Fitting a minibinder to a bacterial DUF306 domain-containing protein

How can a small protein cover greasy side chains without stranding the charges beside them? This site on a bacterial DUF306 domain-containing protein poses that problem. Its helices mix methionine, phenylalanine and isoleucine with lysine, arginine and aspartate, next to a strand whose backbone can form hydrogen bonds. Burying nonpolar surface generally pays, while taking water from a polar group is costly unless a new partner replaces it.

Target sequence: MRQSLSLMAVALFSAPFCIAAEERTVCGINLLFTHDEYGPAAEYHLTTQFTNRTGRAISGISALFFDANGSLIGNAELNCEFGRPPLHPGSTGQCSALLQTIDGKMMEKFGTTMWTDIVNIQLQRLNSITSCNIEGYRYTLDQ

Starting binder sequence: MRTIEPLSDEENPVVAEELARILARRGLRLAKPEGLFALKQGNTYDVAVPAIDEDGRKKPVIVEVTEPRQ

All structures and binding effects here are inferred by computation, and none has been observed experimentally. Each mutant is built from and compared with the incumbent, the best design so far. Mutations always belong to the 70-residue binder.

Problem: What does p.Val49Ala do in the binder's second strand?

Solution: It ranks better and becomes the incumbent. Val49 only grazes target Ile118, and Ala49 makes no lasting contact, while the backbone of binder Gly35 loses a hydrogen bond to target Lys109. These contacts do not explain the gain.

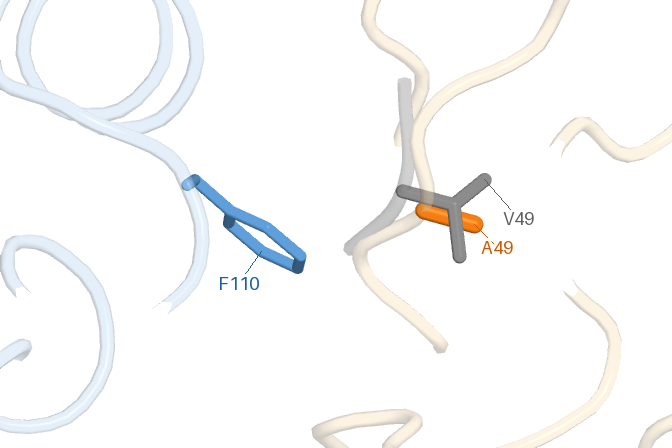
The p.Val49Ala site is shown with the old side chain in gray, the new one in orange and target Phe110 in blue. These views use one predicted model apiece and draw its polar contacts as dashes; the discussion ignores those that don't recur across predictions.

Problem: How does p.Val61Phe fare in the third strand?

Solution: It is computed to be strongly unfavorable and is dropped. Val61 merely brushes target Ile118, yet the mutant has no reliable modelled complex. The bulky ring may disturb the binder's own packing.

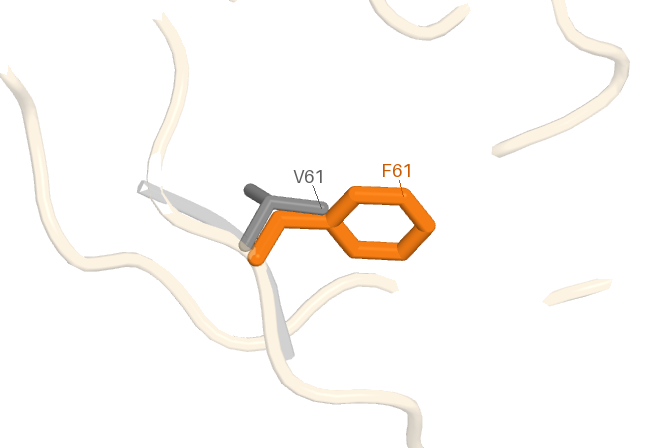
The p.Val61Phe site is shown, with no target residue near enough to draw.

Problem: What follows from p.Asp46Leu + p.Ile62Leu, in the second and third strands?

Solution: The pair is expected to reduce affinity, so the incumbent stays. Asp46 forms a salt bridge with target Arg125, whereas Leu46 only rests against it. Leu62 keeps target Ile121, Gln122 and Arg125 but loses Ile118. New contacts from binder Ala48 to target Phe110, and a salt bridge from binder Glu64 to Arg125, apparently fail to compensate.

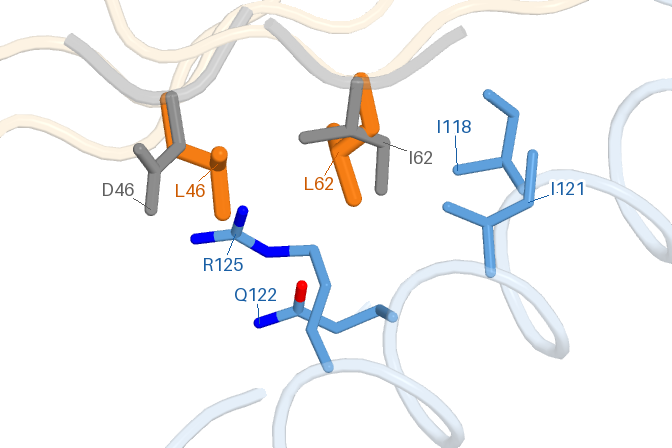
Mutations p.Asp46Leu + p.Ile62Leu appear with target Ile118, Ile121, Gln122 and Arg125.

Problem: How does p.Thr3Ile + p.Pro60Val compare with the incumbent?

Solution: It ranks far worse and is set aside. Thr3, in the binder's opening loop, lies against target Thr101, while Pro60 in the third strand nestles among target Met114, Asp117, Ile118 and Ile121. The mutant cannot be placed with confidence. Losing proline's compact ring may spoil the fit, but either mutation could be responsible.

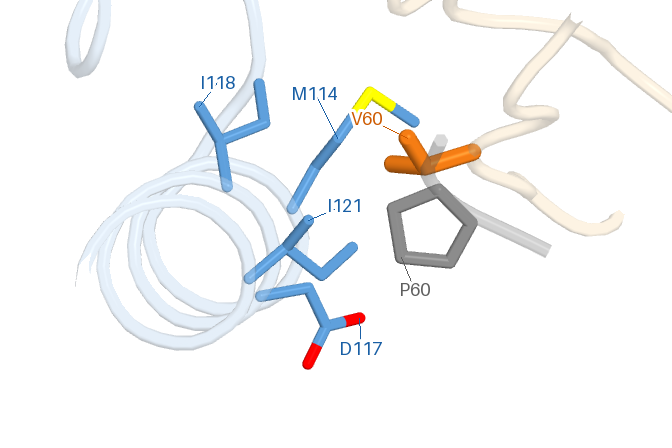
Mutation p.Pro60Val appears with target Met114, Asp117, Ile118 and Ile121.

Problem: What is the effect of p.Leu39Asn + p.Ala48Phe, in the first and second strands?

Solution: Predicted binding is about the same, and neither is kept. Asn39 retains little of the contact Leu39 makes with target Gln100. Phe48 reaches target Met106 and Gln122 as well as Ile118, which alanine already touches, and binder Ile4 picks up Gln100. Gains and losses may cancel.

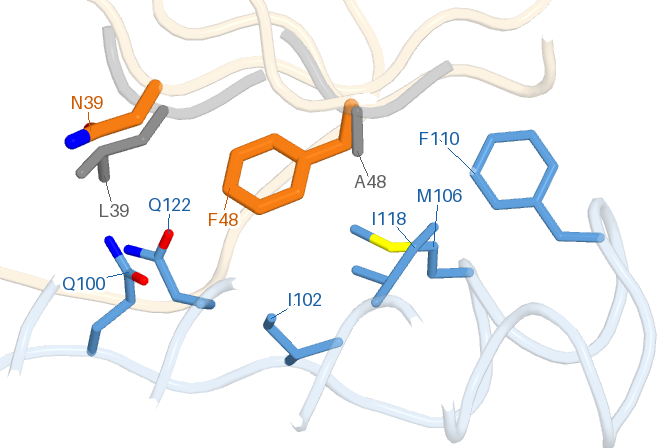
Mutations p.Leu39Asn + p.Ala48Phe appear with target residues including Gln100, Met106, Ile118 and Gln122.

Problem: What happens with p.Ala49Ile + p.Pro50Trp, neighbors in the second strand?

Solution: This mutant is much less likely to bind, by the model, and is discarded. Ala49 has no steady partner, while Pro50 sits against target Phe110 and Met114. With both enlarged, no dependable complex emerges. Crowding is plausible, although its source is not isolated.

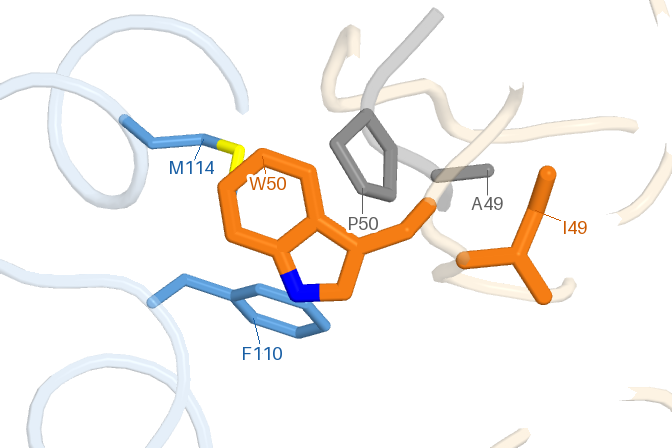
Mutations p.Ala49Ile + p.Pro50Trp are drawn beside target Phe110 and Met114.

Problem: Where does p.Glu5Asp, in the opening loop, rank?

Solution: It ranks about level, so Glu5 stays. Both acids form a salt bridge with target Lys105. The shorter Asp5 also lies near the like charge of target Asp103, and binder Thr3 loses touch with target Thr101, at little apparent cost.

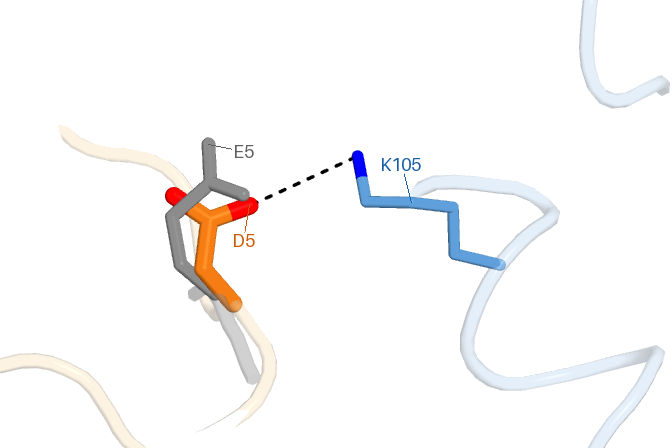
Mutation p.Glu5Asp is drawn beside target Lys105.

Problem: What does p.Ala48Gln do?

Solution: It is predicted to diminish binding sharply and is rejected. Ala48 touches target Ile118, whereas the glutamine mutant finds no convincing placement. Since the larger phenylalanine is tolerated here alongside p.Leu39Asn, the likelier trouble is a polar amide in a greasy spot, rather than size.

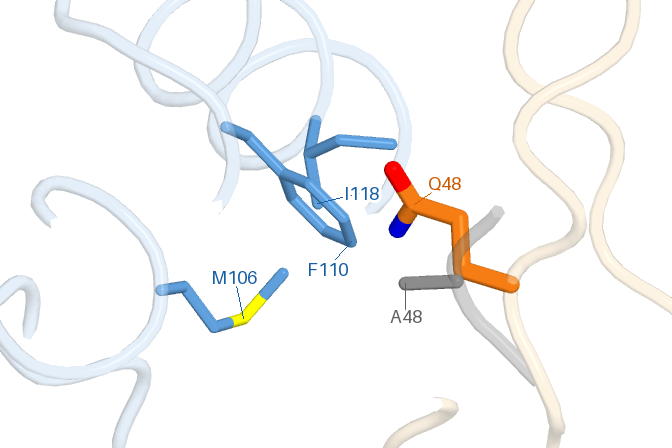
Mutant p.Ala48Gln is overlaid on the incumbent's pose with target Met106, Phe110 and Ile118.

Problem: How does p.Leu39His + p.Asp46Trp fare?

Solution: The combination is computed to be highly unfavorable, and the incumbent stands. Leu39 leans on target Gln100 and Asp46 pairs with target Arg125, but the mutant's arrangement is uncertain. Tryptophan cannot replace the negative charge, which may matter, though histidine could also contribute.

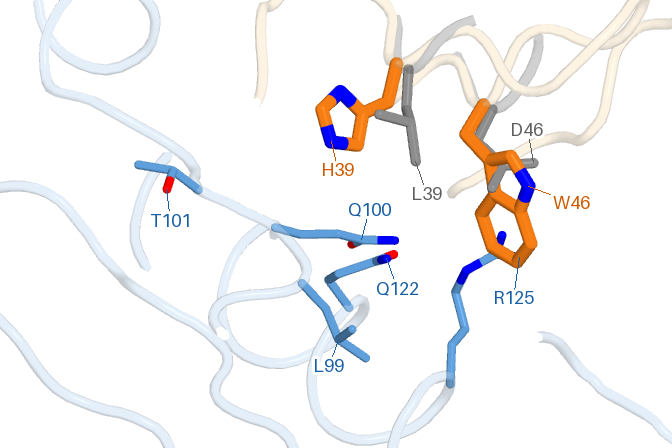
Mutant p.Leu39His + p.Asp46Trp is overlaid on the incumbent's pose with target residues including Gln100, Gln122 and Arg125.

Problem: What comes of p.Ile4Gln + p.Phe37Leu?

Solution: Affinity is expected to fall steeply, so neither is retained. Ile4 hydrogen-bonds backbone to backbone with target Thr101 and touches Ile102. Phe37, in the first strand, spans target Lys105, Met106, Lys109 and Phe110. The mutant yields no trustworthy complex, perhaps because it gives up nonpolar surface at both positions.

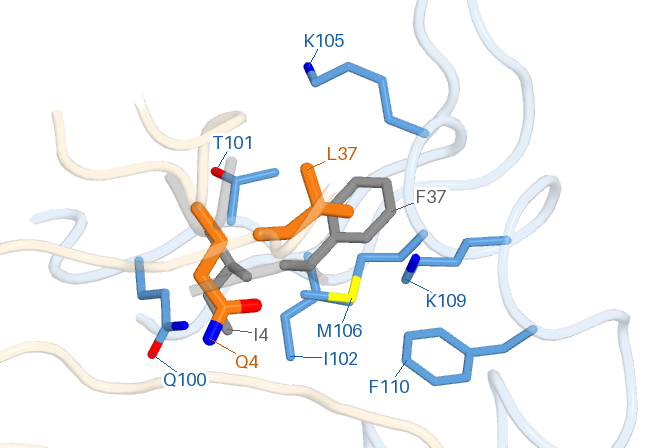
Mutations p.Ile4Gln + p.Phe37Leu appear with target residues including Ile102, Lys105, Met106, Lys109 and Phe110.

Problem: How does p.Arg2Gln + p.Ile62Val compare?

Solution: It is about as likely to bind, by the model, and the incumbent remains. Gln2 keeps the opening loop's backbone hydrogen bond to target Thr101 and adds one to Leu99; such bonds need no particular side chain. Val62 gives up target Ile118 and Gln122, keeps Ile121 and Arg125, and gains a backbone hydrogen bond to Arg125.

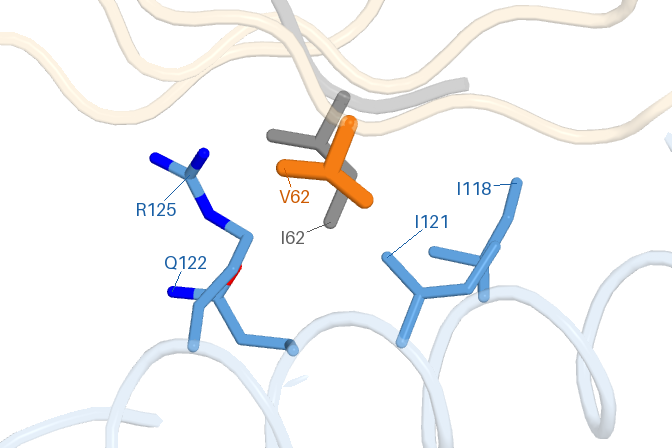
Mutation p.Ile62Val appears with target Ile118, Ile121, Gln122 and Arg125.

Problem: What is the effect of p.Thr3Leu + p.Gly35Thr, both in loops?

Solution: The mutant ranks far worse and is dropped. Thr3 contacts target Thr101 and Gly35 skims target Lys109, but their replacements cannot be positioned reliably. Leucine may suit the strand edge poorly, or branched threonine may strain its loop.

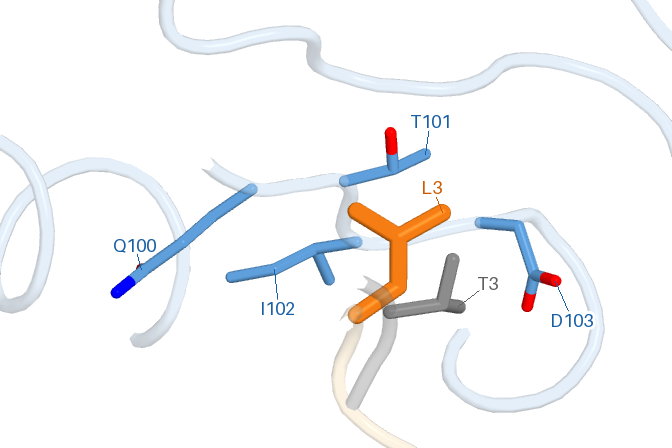
Mutation p.Thr3Leu is overlaid on the incumbent's pose with target Gln100, Thr101, Ile102 and Asp103.

Problem: What does p.Gly35Lys do?

Solution: It is computed to be roughly neutral and is not adopted. Glycine's faint contact with target Lys109 gives way to no persistent contact. Position 35 thus appears not to require glycine, although this does not clear threonine in the previous mutant.

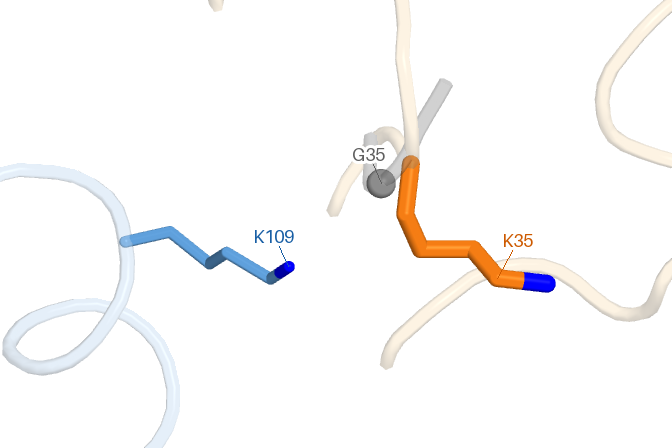
Mutation p.Gly35Lys is drawn beside target Lys109.

Problem: Where does p.Ile62Gly rank?

Solution: It ranks far worse, so Ile62 stays. Isoleucine covers target Ile118, Ile121, Gln122 and Arg125, and with glycine no credible complex is found. Given that valine is tolerated alongside p.Arg2Gln, the position probably needs some nonpolar bulk, for contact or to steady the strand.

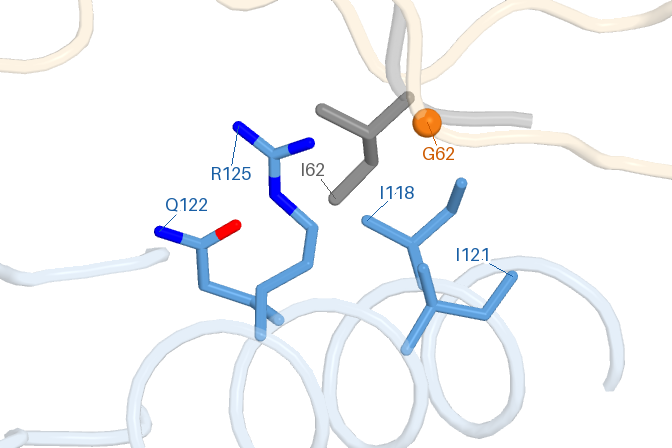
Mutant p.Ile62Gly is overlaid on the incumbent's pose with target Ile118, Ile121, Gln122 and Arg125.

Problem: What follows from p.Thr3Lys + p.Glu5Val?

Solution: The pair is predicted to diminish binding and is left behind. Lys3 trades threonine's contact with target Thr101 for packing and a salt bridge with target Asp103. Val5 loses the salt bridge to target Lys105 and finds no steady partner, while binder Ala48 gains target Met106. The new contacts seem not to repay those lost.

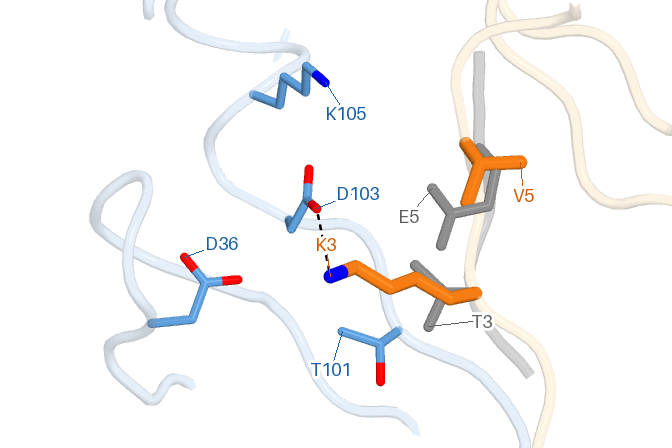
Mutations p.Thr3Lys + p.Glu5Val appear with target Asp36, Thr101, Asp103 and Lys105.

Problem: How does p.Pro50Leu + p.Lys58Glu fare?

Solution: It is expected to enhance affinity greatly and becomes the incumbent. Leu50 meets target Phe110 and Met114, as proline does. In the third strand, Lys58 has no stable contact and Glu58 just grazes Met114, while binder Leu39 gains target Gln122. Better nonpolar fit or charge balance could contribute, but these small contact changes do not explain so large a gain.

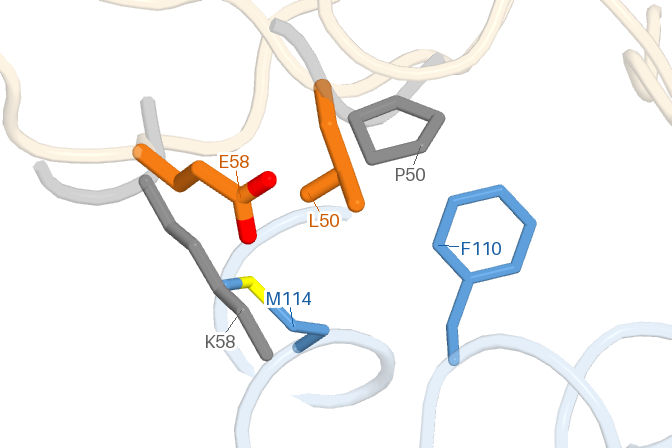
Mutations p.Pro50Leu + p.Lys58Glu are drawn beside target Phe110 and Met114.

Problem: What happens with p.Glu58Gln?

Solution: Expected affinity hardly moves, and Glu58 is retained. Both side chains lightly brush target Met114, although binder Phe37 loses target Phe110 in the mutant. A negative charge at position 58 therefore seems dispensable.

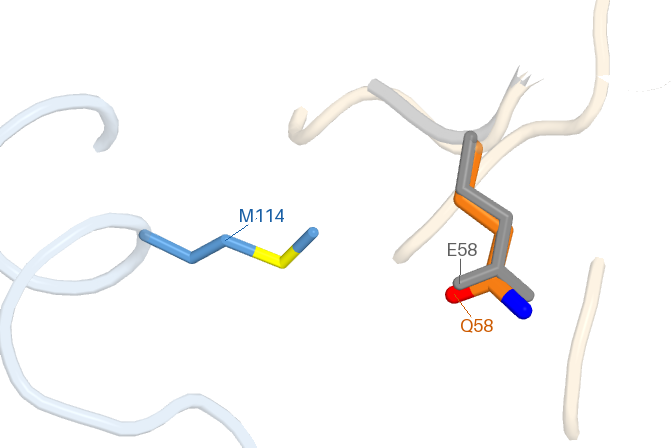
Mutation p.Glu58Gln is drawn beside target Met114.

Problem: What comes of p.Thr3Ser + p.Pro60Leu?

Solution: By the model, this mutant is far less likely to bind, and it is discarded. The contacts of Thr3 with target Thr101, and of Pro60 with target Met114, Asp117, Ile118 and Ile121, give way to an uncertain arrangement. Both mutants that replace Pro60 also replace Thr3, so the two effects cannot be separated.

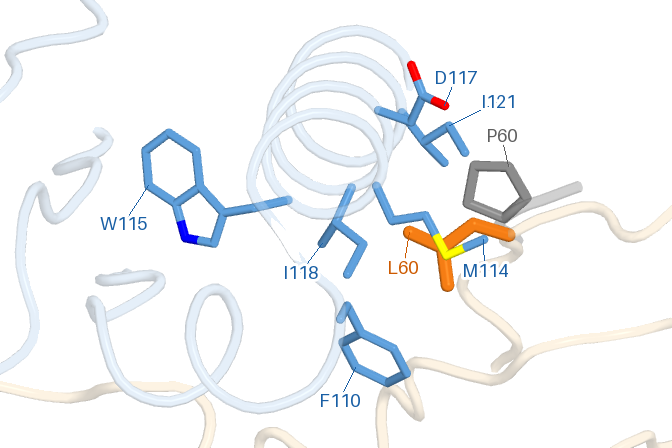
Mutation p.Pro60Leu appears with target residues including Met114, Asp117, Ile118 and Ile121.

Problem: What is the effect of p.Ile4Phe + p.Leu50Pro?

Solution: The pair is predicted to boost binding and becomes the incumbent. Phe4 keeps isoleucine's backbone hydrogen bond to target Thr101 and its contacts with Ile102 and Met106, and also reaches Gln122. Restored Pro50 touches target Phe110 and Met114, as leucine does. Binder Ala48 gains Met106, binder Glu58 settles against Met114, and binder Leu39 loses Gln122. The ring may fill space between the target's strand and helices, though neither mutation is tested alone.

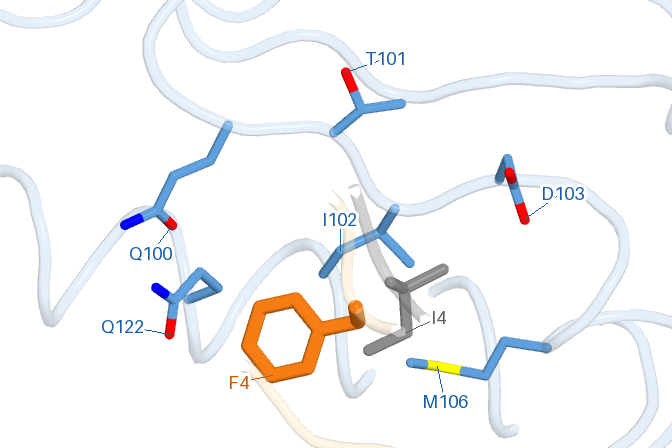
Mutation p.Ile4Phe appears with target residues including Thr101, Ile102, Met106 and Gln122.

The best design overall carries p.Ile4Phe + p.Val49Ala + p.Lys58Glu. It ranks far better than the start, and its interface is predicted with confidence.

Final binder sequence: MRTFEPLSDEENPVVAEELARILARRGLRLAKPEGLFALKQGNTYDVAAPAIDEDGREKPVIVEVTEPRQ

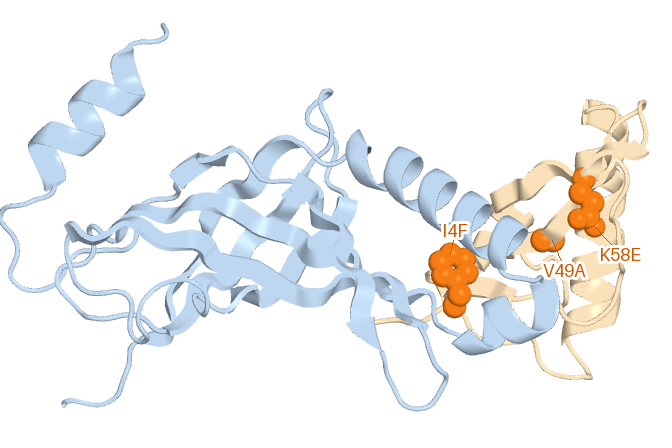
The final complex shows the target in pale blue and the binder in pale orange, with side chains that differ from the start as orange spheres.

The predictions favor a binder that pairs its backbone with the target's strand and lays nonpolar side chains across the helices. Binder positions 2 and 4 supply the hydrogen bonds to target Leu99 and Thr101. The binder's Phe4 and Phe37 rings cover target Met106, a nonpolar residue at 48 faces Ile118, and proline or leucine at 50 meets Phe110 and Met114. Compact Pro60 and a branched isoleucine or valine at 62 cover the region around target Ile121. At the edges, acids at binder positions 5 and 46 answer target Lys105 and Arg125. Alanine is preferred to valine at 49, and glutamate and glutamine serve about equally at 58.

The clearest things to avoid, according to the predictions, are a polar amide at binder position 48, a bulky ring at 61 and glycine at 62. Paired mutants also caution against tryptophan at 50, removing either edge acid, and replacing Thr3, Phe37 or Pro60, although none of those effects is isolated.